Mutating a minibinder against a Nesterenkonia SsfX3-like protein

The target was the SsfX3-like N-terminal domain-containing protein from Nesterenkonia.

Target sequence, possibly a single domain: MRLSAEALAPLLHGALEHEVTSRGLLPWRLPAAARRQTTDPGVARVAAEPSGVHLDFRTEATDIVLLTHPTRELTGDEAVDAAVYDVVVDGELYAQLRAPVQGVGTTRRGDPITGEVASTGGADARIELLPLPPGTHDVQIWLPHEERTELIGLETDAELSPSVAAGKTRWLHHGSSISHGFAVSHPTGT

Starting binder: GNYLRFRAQSRSRGLYLATAELTDDEAERVLDAMRRGESFSASVDEDDDDPVYSAVSDDGNTQIFVWKKNGRWYAALVSRGDDEPRFELLTR

All structures and outcomes described here were predicted by a model, and none was measured in an experiment.

The first mutant of the binder was D45S+E84D+P85E. Asp45 lay against target Ala33 and formed a salt bridge with target Arg36, while loop residues Glu84 and Pro85 had no lasting contacts. The model found it about as likely to bind as the starting design, which remained the baseline. None of the new residues engaged the target, so the salt bridge seemed dispensable.

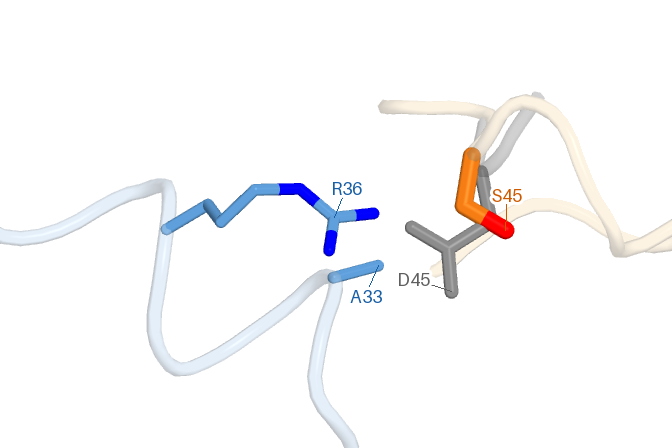
D45S near target Ala33 and Arg36, with the old binder overlaid on the new pose, the old side chain gray, the new one orange and target residues blue. The close-ups each come from a single predicted structure, whose polar contacts are dashed; the text counts only contacts that most of the models share.

S43H changed a serine in the binder's third strand that rested against target Gln37. The predicted chance of binding hardly moved, and the baseline stayed. Histidine reached target Ala33 as well as Gln37, but the extra contact with that helix apparently added little.

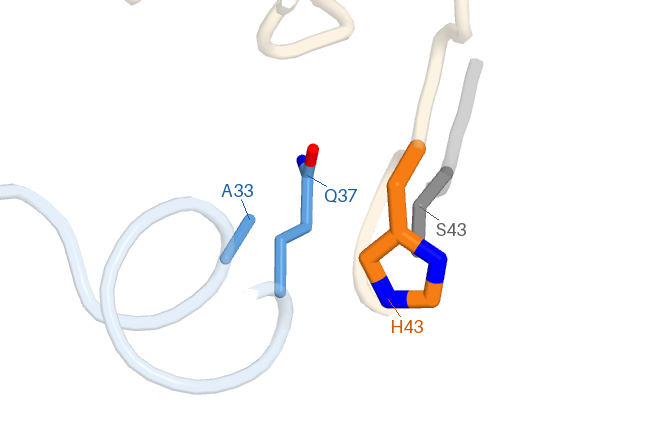
S43H beside target Ala33 and Gln37.

In L17V+D25E+E84Y, only Leu17 started at the interface. From the second strand it made a backbone hydrogen bond to target Arg29 and nestled among target Arg29, Leu30, Val46 and Ala47. This mutant was far less likely to bind, by the model, and was dropped. Val17 kept the hydrogen bond but packed only against Val46, and the other two positions stayed out of contact. The shorter side chain probably underfilled a hydrophobic patch, though it was not tested alone.

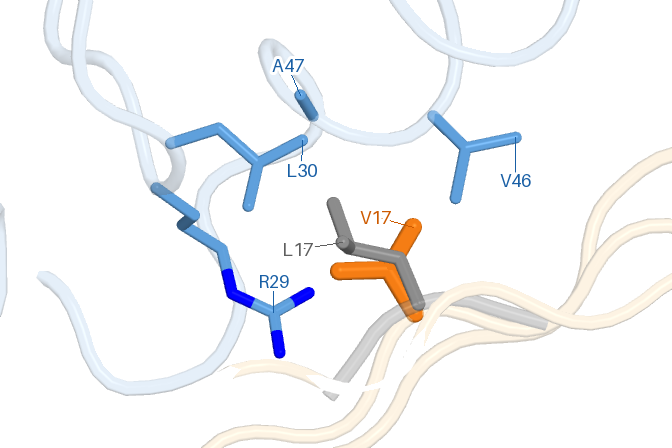
L17V among target Arg29, Leu30, Val46 and Ala47.

L15V+L17H replaced that same leucine along with its strand neighbor Leu15, which covered target Gly42 and Val43. Binding became much less likely in the prediction, so both leucines stayed. The model could not place this mutant reliably, leaving no contacts to read. A polar histidine in the hydrophobic patch, with a shorter side chain beside it, was a plausible cause.

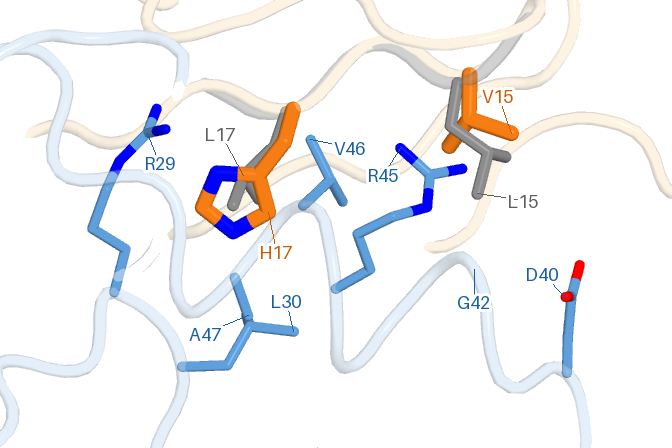
L15V+L17H overlaid on the baseline pose, near target Arg29, Leu30, Gly42, Val46 and Ala47.

Next came R5K+Q9N+L15A. Arg5 grazed target Trp171 and His180, Gln9 in the first strand made a backbone hydrogen bond to target Ser51, and Leu15 lay over target Gly42 and Val43. The model rated the mutant less likely to bind, and it was set aside. Lys5 had no stable partner, Asn9 lost the hydrogen bond, and Ala15 touched target Gly42 and Val46. The binder also moved, breaking the salt bridge from its Lys69 to target Glu17. Any of these losses could have contributed.

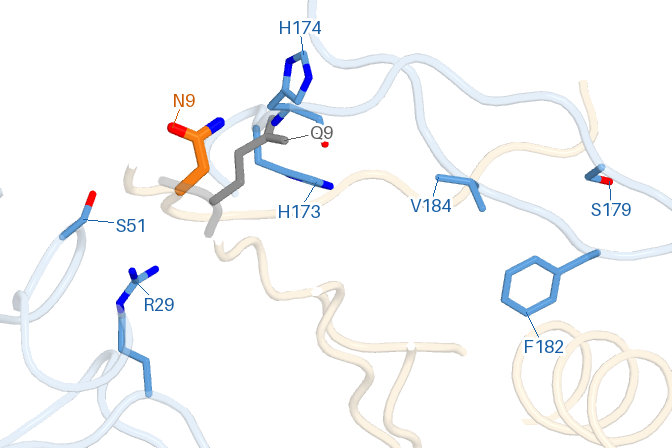
Q9N with nearby target residues including Arg29, Ser51 and Phe182.

S10N+R80Y+E84K altered two polar contacts, the hydrogen bond from Ser10 to target Arg29 and the salt bridge from Arg80 to target Asp40, plus the unengaged Glu84. By the model, binding was about equally likely, and the baseline was unchanged. Asn10 hydrogen-bonded to target Arg29 and Glu49, Tyr80 hydrogen-bonded to Asp40, and Lys84 met target Phe182. Keeping both original polar partners may have made the exchange tolerable.

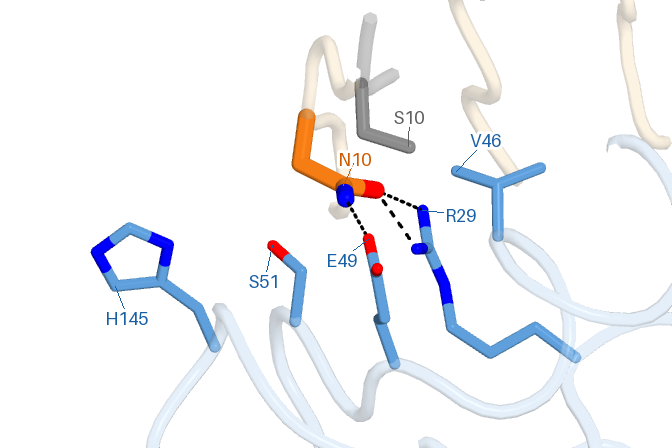
S10N near target Arg29, Glu49 and Ser51.

D45E+F65W lengthened the aspartate that paired with target Arg36 and enlarged a fifth-strand phenylalanine that sat on target Ala34. It came out roughly level with the baseline in predicted likelihood of binding and was not kept. Glu45 preserved the salt bridge, while Trp65 added target Leu30 and a hydrogen bond to target Gln37. Binder Ser54 lost its own bond to Gln37, so gains and losses may have cancelled.

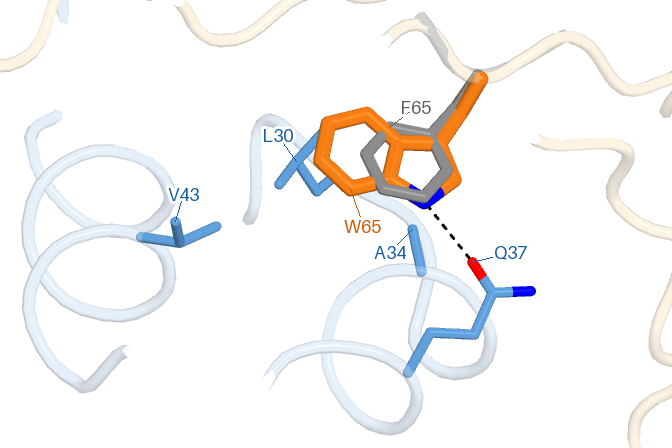
F65W with target Leu30, Ala34, Gln37 and Val43.

R7N+F40W involved two strand positions. Arg7 brushed target Trp171 and Ile178, and Phe40 had no persistent contact. The model judged this mutant more likely to bind, and it became the baseline. Asn7 only skimmed Trp171, and Trp40 stayed off the target. The binder settled differently, but the contacts did not explain the gain or show which mutation mattered.

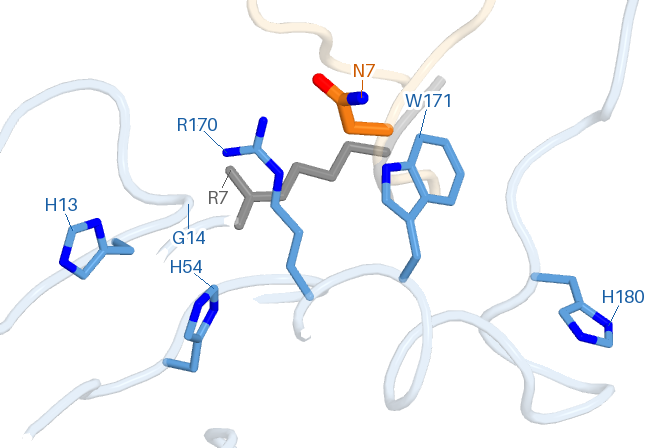
R7N with surrounding target residues including Arg170, Trp171 and His180.

On that background, N2Y+L4F+R80E changed two loop residues without regular partners, along with the Arg80 that paired with target Asp40. Predicted binding was less likely, and the mutations were discarded. Tyr2 gained a backbone hydrogen bond with target Val184, and Phe4 lay along target Phe182, Ala183 and Val184. However, Glu80 put a negative charge next to Asp40. Since neutral tyrosine had been tolerated there, repulsion plausibly outweighed the new packing.

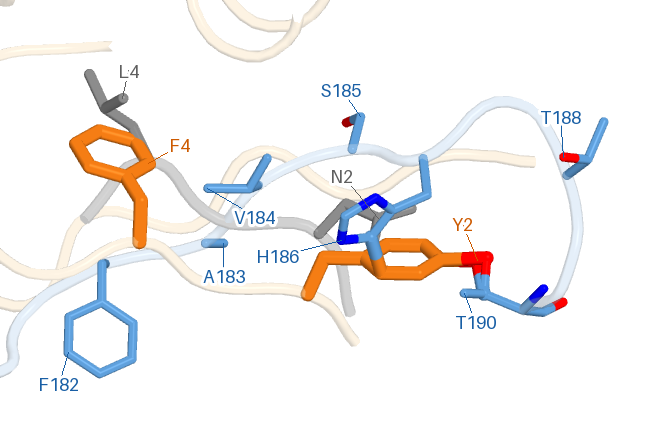
N2Y+L4F near target Phe182, Ala183, Val184 and His186.

F65I removed the aromatic ring that, in this baseline, touched target Ala34 and Gln37. The result was more likely to bind, by the model, and Ile65 was carried forward. It fitted against target Ala34 and Thr38, and as the binder shifted, its Ser43 and Gln63 gained hydrogen bonds to Gln37 while Val52 and Ser54 lost theirs. Tryptophan had brought no clear benefit, so a compact hydrophobic side chain may have seated the sheet better on this helix.

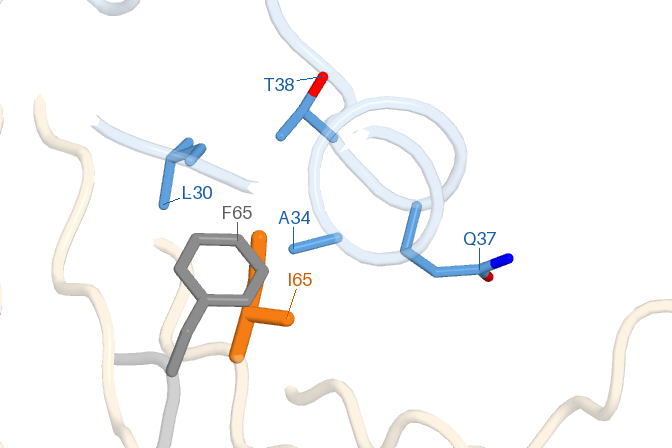
F65I beside target Leu30, Ala34, Gln37 and Thr38.

S12W replaced a first-strand serine that hydrogen-bonded to target Arg45 and Glu49. The modelled likelihood of binding fell sharply, so serine stayed. Tryptophan leaned on target Arg45 and Val46 without those bonds, and binder Leu17 lost its backbone bond to target Arg29. The bulky ring probably pushed the neighboring strand out of position.

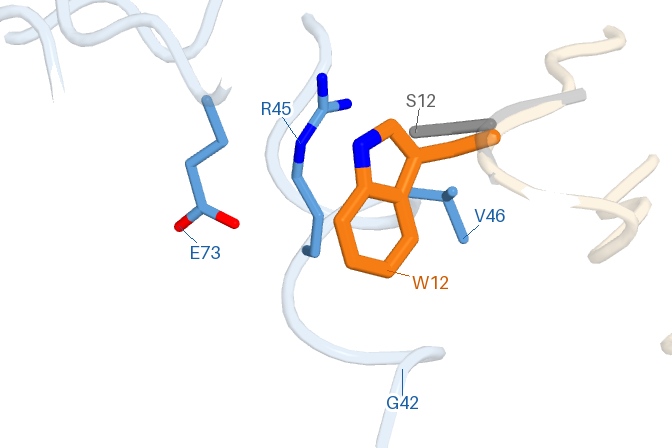
S12W near target Gly42, Arg45, Val46 and Glu73, with the old binder overlaid on the new pose.

S12E+R13Y+R80L changed that serine again, the arginine paired with target Asp40, and loop residue Arg13. Arg13 lay against target Arg45 despite their like charges, bonded to the backbone of target Glu73 and formed a salt bridge with target Glu78. The model made this mutant far less likely to bind, and the baseline held. No dependable bound arrangement emerged. Removing both salt bridges while placing an acid near target Glu49 was a likely, though unresolved, explanation.

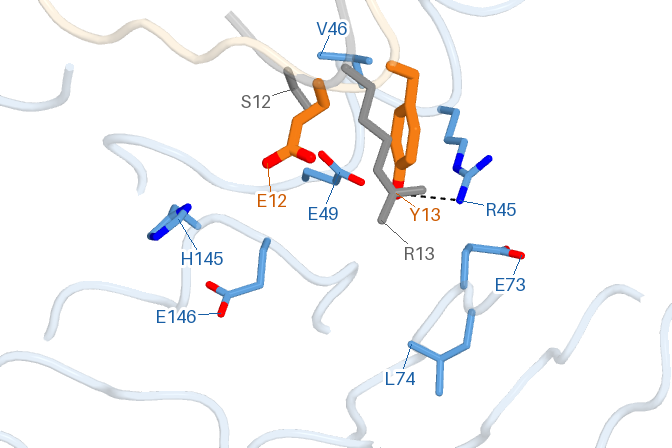
S12E+R13Y with target Arg45, Glu49, Glu73 and their neighbors.

In A8L+S12N+D48G, Ala8 had only faint contact with target Arg29, as did Asp48 with target Ala33 and Arg36, while Ser12 bonded to target Arg45 and Glu49. Here too binding was predicted to be much less likely, and nothing was kept. Leu8 made a backbone hydrogen bond to Arg29, Asn12 bonded only to Glu49, and Gly48 fell out of contact. Binder Asp45 also lost its salt bridge to Arg36. Together with the earlier substitutions, this suggested little room at position 12, although the other mutations may have shared the blame.

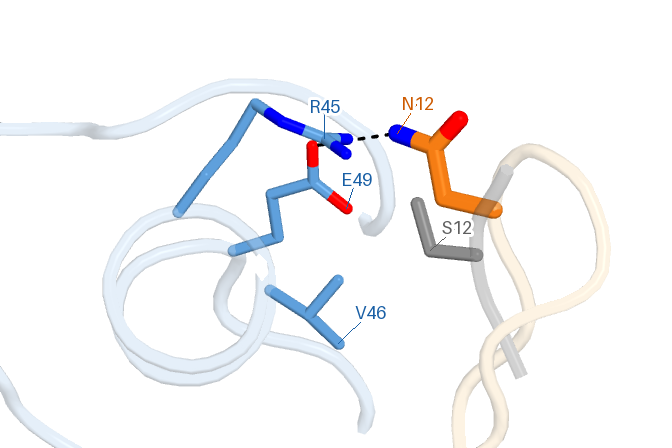
S12N beside target Arg45, Val46 and Glu49.

L17I swapped the leucine among target Arg29, Leu30, Val46 and Ala47 for its isomer. According to the model it was less likely to bind, and leucine was retained. Ile17 kept the backbone bond to Arg29 but no longer packed against that residue, and binder Ser12 lost its bonds to target Arg45. As with valine, branching close to the backbone seemed a poorer fit for this patch.

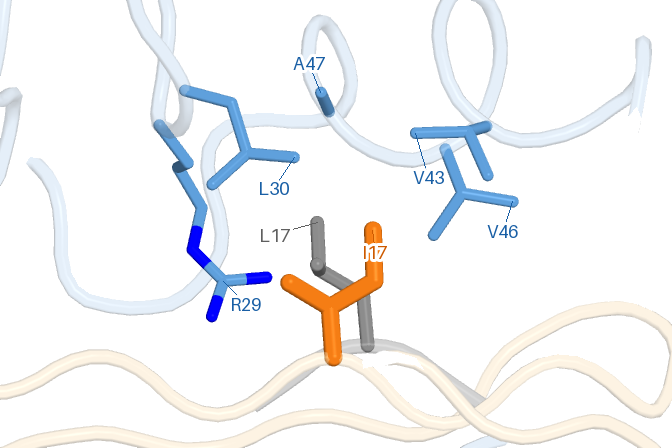
L17I among target Arg29, Leu30, Val43, Val46 and Ala47.

G1S+A42P+N61K changed two loop residues and the third-strand Ala42, none in sustained contact with the target. This mutant was more likely to bind, by the model, and became the baseline. The new residues also stayed off the interface. Binder Asp45 switched from target Arg36 to Gln37, and binder Ser43 lost its bond to Gln37, but these changes offered no clear explanation.

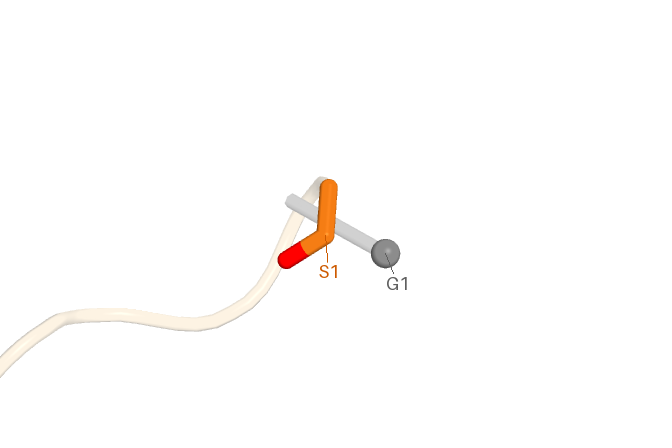
G1S, with no target residue close enough to be drawn.

That mutant was the best design overall. It carried G1S+R7N+F40W+A42P+N61K+F65I, had a confidently predicted interface, and was far more likely to bind than the starting design, by the model.

Final binder: SNYLRFNAQSRSRGLYLATAELTDDEAERVLDAMRRGESWSPSVDEDDDDPVYSAVSDDGKTQIIVWKKNGRWYAALVSRGDDEPRFELLTR

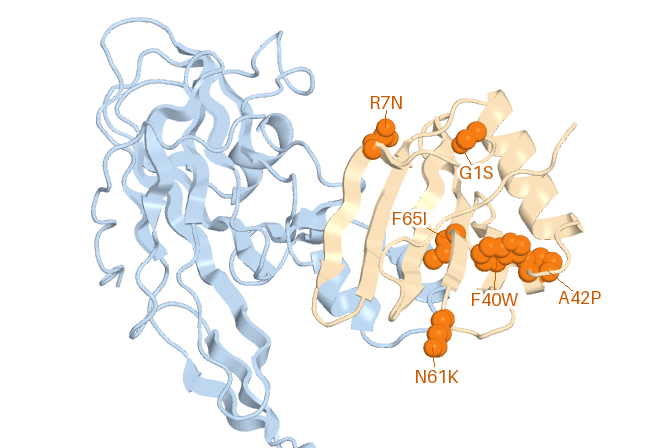
The final complex, with the target pale blue, the binder pale orange and side chains that differ from the start as orange spheres.

The predictions favored a binder sheet with well-fitted hydrophobic side chains against the target's helices. The clearest cases were leucine at binder position 17, against target Leu30, Val46 and Ala47, and isoleucine at 65, against target Ala34 and Thr38. Binder Leu15 covered target Gly42, Val43 and Val46 and also seemed worth keeping, though it was never changed alone. Binder Thr19, Trp67 and Tyr74 surrounded target Leu16, and binder Lys69 paired with target Glu17, but alternatives there went untested.

Among the binder's polar positions, the model favored a small serine at 12 for target Glu49 and, on evidence from combined mutations, arginine at 13 for target Glu78 and a hydrogen-bond donor such as arginine or tyrosine at 80 for target Asp40. Extra peripheral contacts did not reliably help, while some gains came without an evident cause at the interface. The predictions argued against larger residues at 12, shorter ones at 15, beta-branched or polar ones at 17, and a negative charge facing target Asp40.